Target, RpoE from Bacteroidales: MNVASEEVSNIFVKLQKGDEEAFSFFYKFFINDMYAYGKSLGVEDDYVMDAIQDVFLKIFFNKPRFNSVAHFKFFLLKSLKNKLYDFFRYKPFSNTTDIQHDAFNFSIKTTILDEIIEDEDRVVIQQKIEKLLNSLSPLQKEAVYLRYIQELEYAQISEMMGRNETSIRKLVSQAINKIRKENATLPSIIFIILLFKGF

Starting minibinder: MSRKELRRRLKIDEELFFKFLRRLYRKGRRERPRASESELMREFLRSEEFREFRRLMRNVRRGRGFEEAVRFIKSIE

In silico complex, binder last:
Amino acid sequence: MNVASEEVSNIFVKLQKGDEEAFSFFYKFFINDMYAYGKSLGVEDDYVMDAIQDVFLKIFFNKPRFNSVAHFKFFLLKSLKNKLYDFFRYKPFSNTTDIQHDAFNFSIKTTILDEIIEDEDRVVIQQKIEKLLNSLSPLQKEAVYLRYIQELEYAQISEMMGRNETSIRKLVSQAINKIRKENATLPSIIFIILLFKGF
Amino acid sequence: MSRKELRRRLKIDEELFFKFLRRLYRKGRRERPRASESELMREFLRSEEFREFRRLMRNVRRGRGFEEAVRFIKSIE
Repeated sequence: MNVASEEVSNIFVKLQKGDEEAFSFFYKFFINDMYAYGKSLGVEDDYVMDAIQDVFLKIFFNKPRFNSVAHFKFFLLKSLKNKLYDFFRYKPFSNTTDIQHDAFNFSIKTTILDEIIEDEDRVVIQQKIEKLLNSLSPLQKEAVYLRYIQELEYAQISEMMGRNETSIRKLVSQAINKIRKENATLPSIIFIILLFKGF
Repeated sequence: MSRKELRRRLKIDEELFFKFLRRLYRKGRRERPRASESELMREFLRSEEFREFRRLMRNVRRGRGFEEAVRFIKSIE
């Protein structure tokens, strides 16, 4: 079930009316996406889960309005990123101000391959994938991730990353071209989906 | 951590968080019937109950104290 399905849209109408079951549904629906994004930002499990709970606690109390389920997803991911920045900015043992933007080195975790591939094949395939992803800049990695895995629109990614839309389009195009050149036998979008969703 | 184990942990977290939120909200509204939603939210974020919930959940995510967390949530009235 995806953000564009008619069934999800019907539950979304109920959420906007304050329905508790709809609230629980969307917590379940988005928690995996939010967790994956938080981990890709390099944040520890407990901080990621705390931030997710804080985001949903604010929704519970403030009951903000959204134009669509897709807009709601964008709001959740942006709120999560902002909350994680706040955690590191105000952390008692982090009295320096130099970690706010540099606390996040976007990375893509490949440990999920263990379920699909035998140990020896997993190591070889994981190394190939990590080498390919390491050829991308952190900005390219995040832009491609948000575009194709989280399925955000370029304008939303622009807000998420604090860069103009033209720059985001260039980051994505450069990353896709590099991936395509190194794996010319696979369609770029299917390859990206397999890389991110299998990991 | 495997994808199956991750999904299990997230499901447990979800169930406990929703139960906790419902109970804490009912208690907070009963104690402060006229507080705005924003005032109540700020009170929750600073509450001993919320701090204790976070502590217990860190243990539950590490495979410890599930029954202690459930008993704590049930004790919120």

Each reported effect rests on how a model scored a predicted interface, so structures and outcomes alike were computed, not measured.

## Mutant 1: L6F+L10E+L21Q+Y25F

All four edits lay in helix 1 of the starting binder, the first baseline. Leu6 touched target Tyr35, and Leu10 touched target Ile31, Tyr35 and Met49. Leu21 rested on target Phe23 and Phe60, and Tyr25 on target Phe60 and Phe61.

Computed binding fell steeply, and the baseline stayed. The model could not place this mutant with confidence. Making two hydrophobic contact residues polar was a plausible cause, though no edit was isolated.

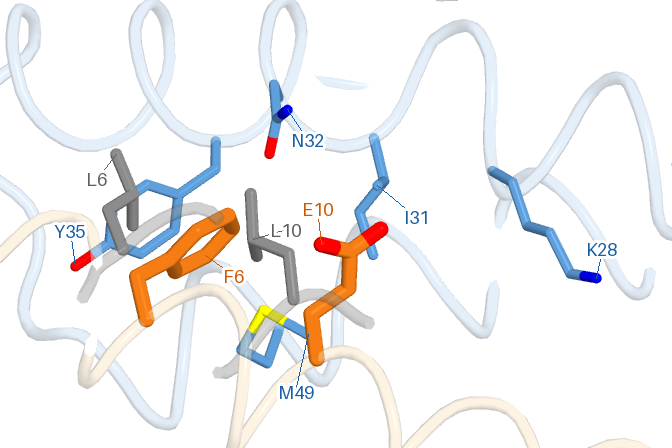
L10E and L6F near target Ile31, Tyr35 and Met49, with old side chains gray, new ones orange and target residues blue. Throughout, dashed lines are the polar contacts of just the one model drawn; some don't hold up in repeat predictions, and the text doesn't count them.

## Mutant 2: E37D

Binder Glu37, in helix 2, lay against target Phe61. Shortening it to aspartate gave a mutant that was inferior by the score and was dropped. Asp37 still touched Phe61 and added a salt bridge to target Lys63, and further contacts appeared elsewhere. The contacts therefore did not explain the loss.

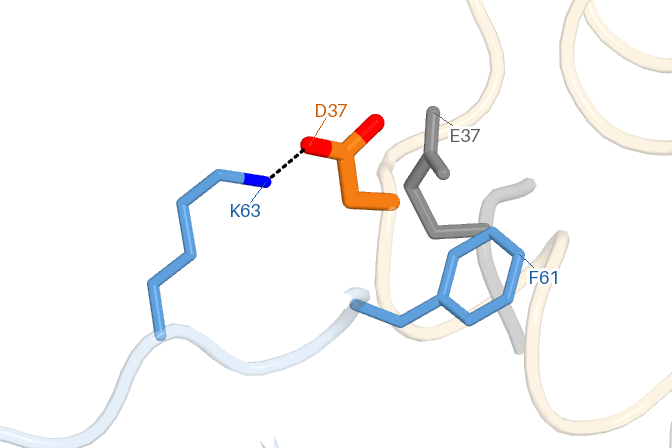
E37D beside target Phe61 and Lys63.

## Mutant 3: R3A+L21Y+R22K+R54D

In binder helix 1, Arg3 grazed target Ile112 and Glu115, Leu21 met target Phe23 and Phe60, and Arg22 paired with target Glu20. In helix 3, Arg54 formed salt bridges to target Asp50 and Asp54.

By the model, this mutant was far less likely to bind, and it was set aside. No reliable pose emerged. An aspartate facing two target aspartates probably caused repulsion, and tyrosine may have crowded the Leu21 site, but the effects could not be separated.

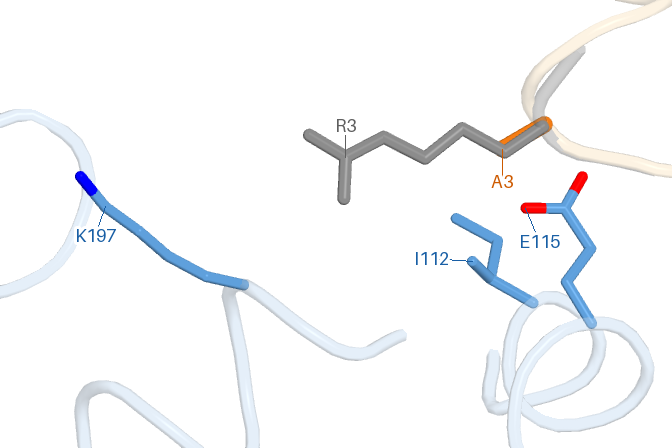
R3A near target Ile112, Glu115 and Lys197, with the mutant laid onto the baseline's pose.

## Mutant 4: E14N

Glu14, in binder helix 1, lay against target Tyr27 and Lys28 and formed a salt bridge with the lysine. With asparagine there, computed binding went up, and the mutant became the baseline.

Asn14 touched both residues without the salt bridge, while binder Phe18 gained a contact with target Glu20. A shorter, neutral amide may have fitted better beside the tyrosine ring, enough to outweigh the lost charge pair.

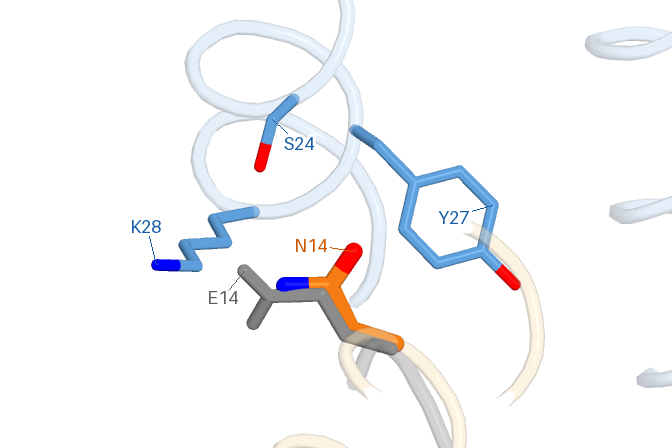
E14N with target Ser24, Tyr27 and Lys28.

## Mutant 5: D13Y+G28L+E37N+M41L

In binder helix 1, Asp13 hydrogen-bonded to target Tyr27 and Gln53 and touched target Met49, while Gly28 had no consistent partner. In helix 2, Glu37 touched target Phe61, and Met41 lay across target Leu57, Lys58 and Phe61.

The mutant was superior by the score, and all four edits entered the baseline. Tyr13 kept the Met49 contact and the Gln53 hydrogen bond, Asn37 added a hydrogen bond to the Phe61 backbone, and Leu41 retained methionine's partners. Binder Phe17 and Phe18 reached more of the target, while Arg3, Leu6 and Leu10 lost contacts. A ring at position 13 may have suited the nonpolar Met49 better than a carboxylate did, but the gain belonged to the set.

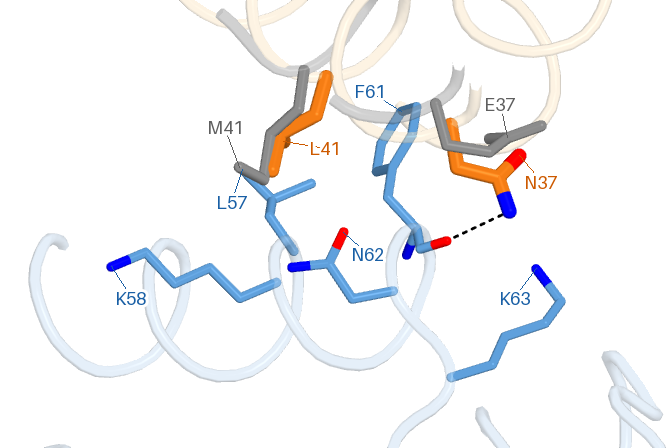
M41L and E37N near target Leu57, Lys58, Phe61 and Asn62.

## Mutant 6: L41D

Binder Leu41 covered target Leu57, Lys58 and Phe61 from helix 2. Aspartate in its place sent computed binding sharply down, so leucine stayed. The model found no convincing arrangement for the complex. Burying a charge against leucine and phenylalanine probably cost more than any pairing with Lys58 could repay.

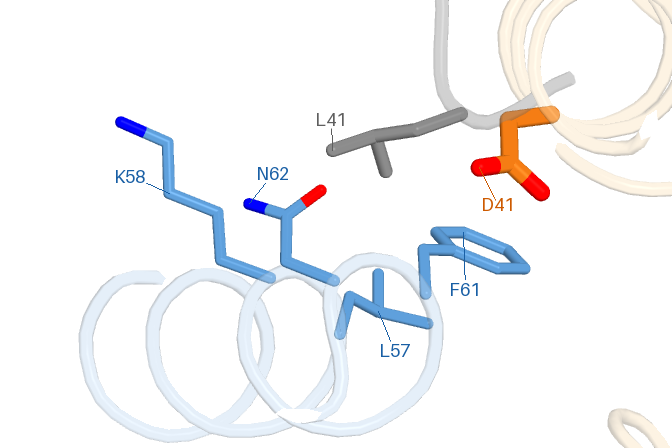
L41D with target Leu57, Lys58 and Phe61.

## Mutant 7: F18L

Phe18, in binder helix 1, contacted target Phe23, Ser24, Tyr27 and Lys28. The leucine mutant was more likely to bind, by the model, and became the baseline.

Leu18 kept all those partners except Lys28, and binder Arg22 gained a hydrogen bond to target Ser24. The smaller side chain may have preserved the hydrophobic contact while leaving room for the arginine, one helical turn away.

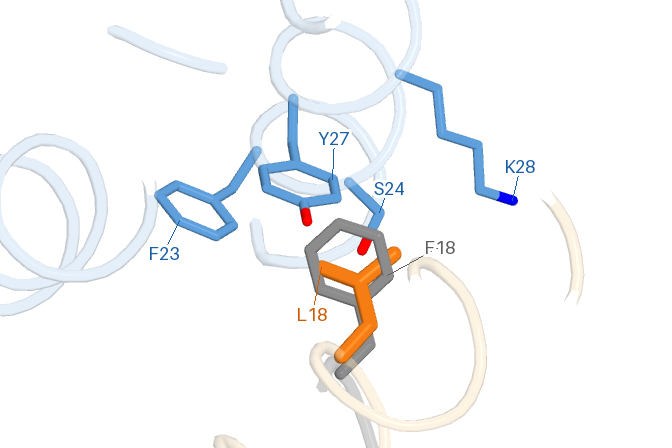
F18L among target Phe23, Ser24, Tyr27 and Lys28.

## Mutant 8: L21D

Binder Leu21, in helix 1, sat among target Phe23, Leu57 and Phe60. The aspartate mutant was far inferior by the score and was discarded. Its placement was too uncertain to assign contacts. A carboxylate here would likely shed its water without finding a polar partner. This single edit also suggested that losing Leu21 had contributed to the results for mutants 1 and 3.

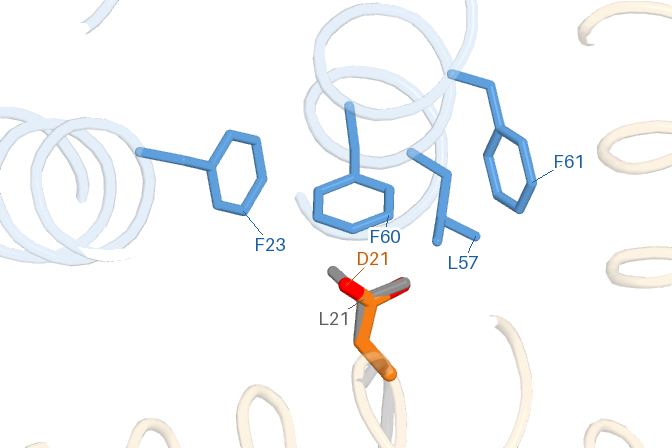
L21D near target Phe23, Leu57 and Phe60, with the mutant laid onto the baseline's pose.

## Mutant 9: N37E

Binder Asn37 touched target Phe61 and hydrogen-bonded to its backbone. Restoring the starting glutamate left computed binding about level, and the baseline kept asparagine.

Glu37 held the Phe61 contact without the hydrogen bond, so that bond apparently added little. Of the residues tried here, only aspartate, both short and charged, had brought a penalty.

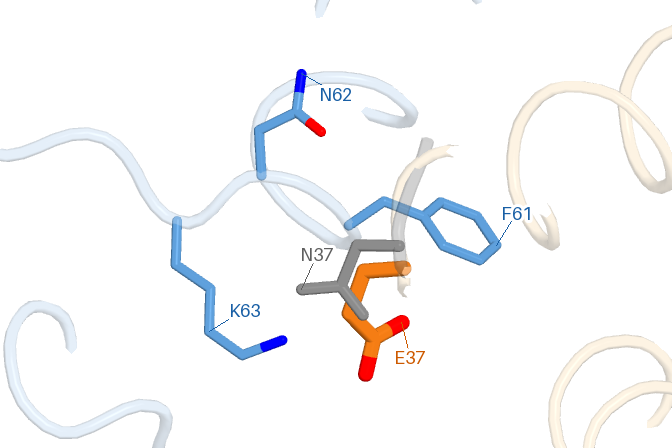
N37E beside target Phe61, Asn62 and Lys63.

## Mutant 10: L41M

This edit returned binder Leu41, which touched target Leu57, Lys58 and Phe61, to the starting methionine. The two designs were comparable by the score, and leucine remained.

Met41 contacted Lys58 and Phe61. Set beside L41D, this suggested that hydrophobic character mattered more than exact shape. Since neither helix 2 reversion hurt, D13Y became a likelier source of the gain in mutant 5, although it was never tested alone.

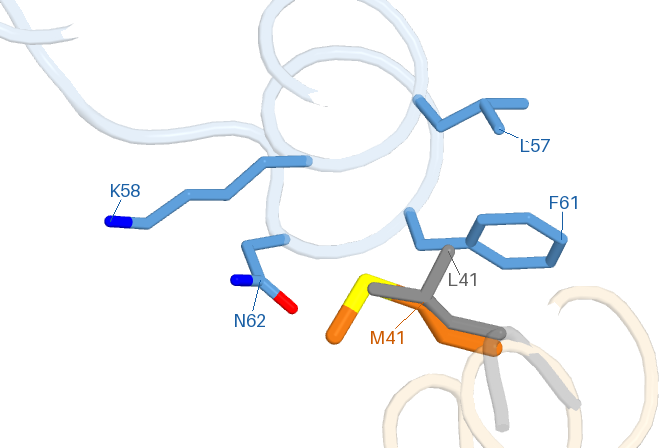
L41M with target Leu57, Lys58 and Phe61.

## Mutant 11: F17Y+R26E+L45I+R62E

In binder helix 1, Phe17 touched target Tyr27, Gln53 and Leu57, and Arg26 paired with target Glu20. Leu45 in helix 2 brushed target Asp54 and Leu57, and Arg62 in helix 3 paired with target Asp46.

By the model, the mutant was about as likely to bind as the baseline, which stood. Tyr17 hydrogen-bonded to the Gln53 backbone, and Leu57 gained a contact with Ile45 but lost those with binder positions 17 and 21. Neither new glutamate engaged the target steadily. Those salt bridges may have been dispensable because other arginines served the same acids, or gains and losses may have cancelled.

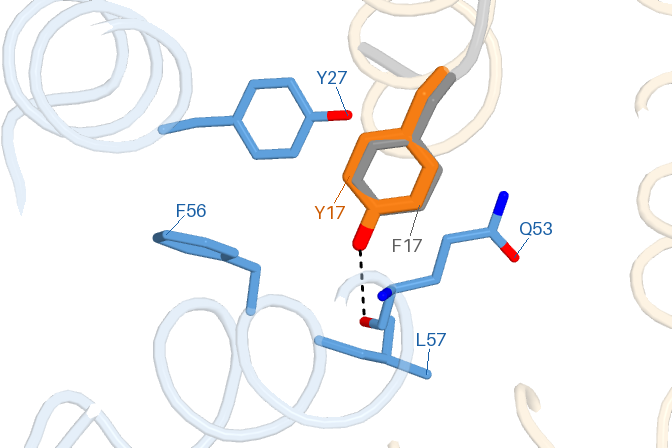
F17Y among target Tyr27, Gln53, Phe56 and Leu57.

## Mutant 12: R3F

Arg3, near the start of binder helix 1, made only glancing contact with target Asp114. Computed binding was essentially unchanged with phenylalanine, and the edit was not kept. Phe3 lay against target Thr111 and Asp114, polar partners that probably offered an aromatic ring little.

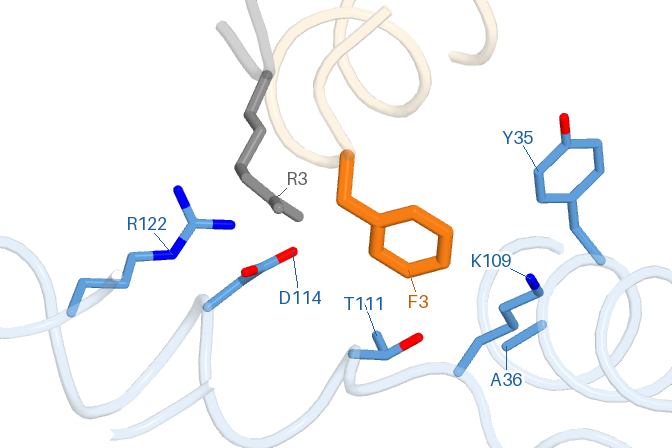
R3F near target Thr111 and Asp114, with the baseline binder laid onto the mutant's pose.

## Mutant 13: R58N

Binder Arg58, in helix 3, formed salt bridges with target Asp46 and Asp50. The asparagine mutant was roughly equal by the score, so the baseline held. Asn58 only skimmed Asp46. The neighbouring binder residues Arg54, Arg61 and Arg62 probably supplied enough positive charge for this acidic patch.

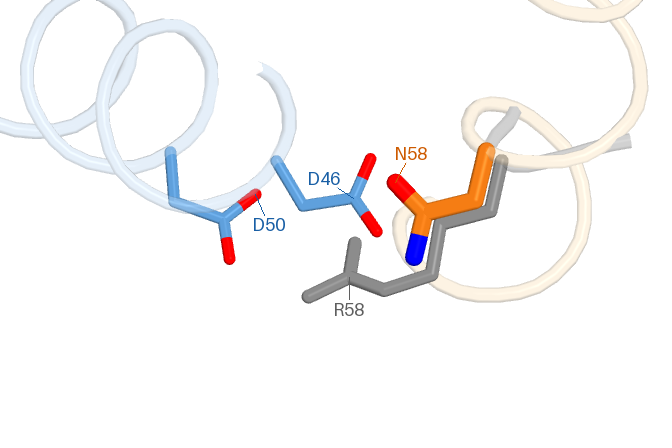
R58N facing target Asp46 and Asp50.

## Mutant 14: L18Y

Binder Leu18 rested on target Phe23, Ser24 and Tyr27. With tyrosine there, computed binding went down, and leucine was retained.

Tyr18 hydrogen-bonded to the backbone of target Glu20 but no longer touched Tyr27, and binder Arg22 lost its hydrogen bond to Ser24. Both aromatic residues had now ranked below leucine, which suggested that space here was limited.

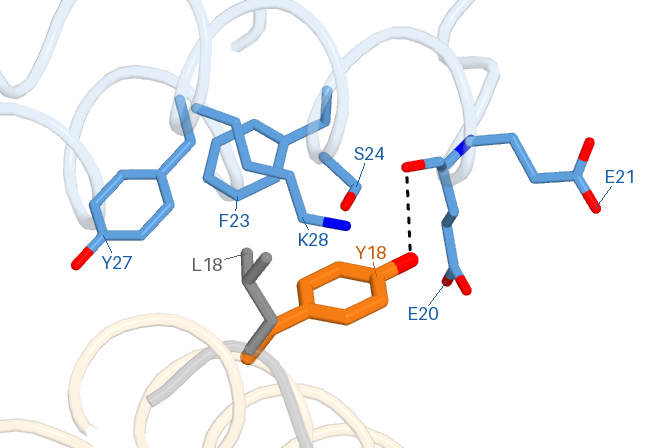
L18Y among target Glu20, Phe23, Ser24 and Tyr27.

## Mutant 15: Y25F

Tyr25, in binder helix 1, lay against target Phe60 and Phe61. Removing its hydroxyl made no clear difference to computed binding, and the baseline kept tyrosine. Phe25 held both contacts, so the ring seemed to do the work. Y25F was therefore an unlikely cause of the drop in mutant 1.

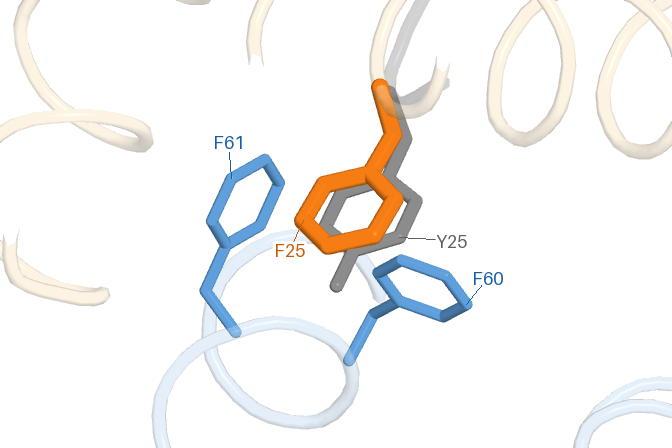
Y25F against target Phe60 and Phe61.

## What the predictions favored

The best design was mutant 7, which carried D13Y+E14N+F18L+G28L+E37N+M41L. It was far superior to the start by the score, and its interface was predicted with confidence.

Final sequence: MSRKELRRRLKIYNELFLKFLRRLYRKLRRERPRASNSELLREFLRSEEFREFRRLMRNVRRGRGFEEAVRFIKSIE

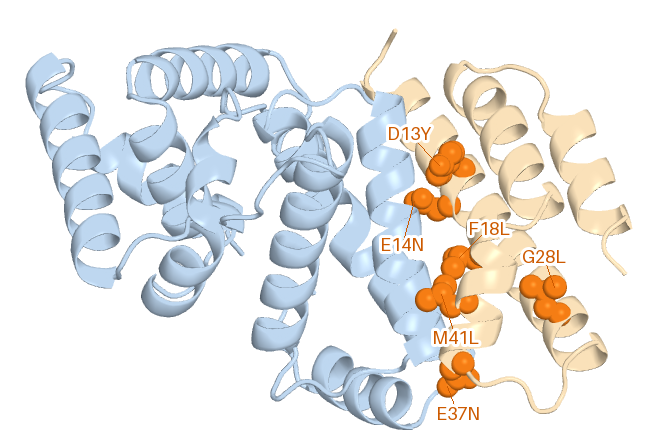
The final complex, with the target pale blue, the binder pale orange and side chains that differ from the start as orange spheres.

The predictions favored hydrophobic cover for target Phe23, Leu57, Phe60 and Phe61. On the binder, that meant leucine at 21, leucine or methionine at 41, and tyrosine or phenylalanine at 25. Binder Phe17, Leu40, Phe44 and Phe50 completed this surface, though none was tested alone.

Near target Tyr27, the model preferred compact binder side chains: asparagine over glutamate at 14, and leucine over aromatics at 18. Binder Tyr13, against target Met49 and Gln53, was favored only as part of a group. Position 37 accepted asparagine or glutamate.

Binder arginines faced the target's acids, with Arg22 and Arg26 at Glu20 and those of helix 3 along Asp46, Asp50 and Asp54. Arg58 was replaceable, as Arg26 and Arg62 appeared to be, so not every salt bridge mattered to predicted binding.

Above all, the predictions argued against aspartate at binder positions 21 and 41. They also disfavored aspartate at 37, a bulky ring at 18 and, less certainly, acids at 10 or 54.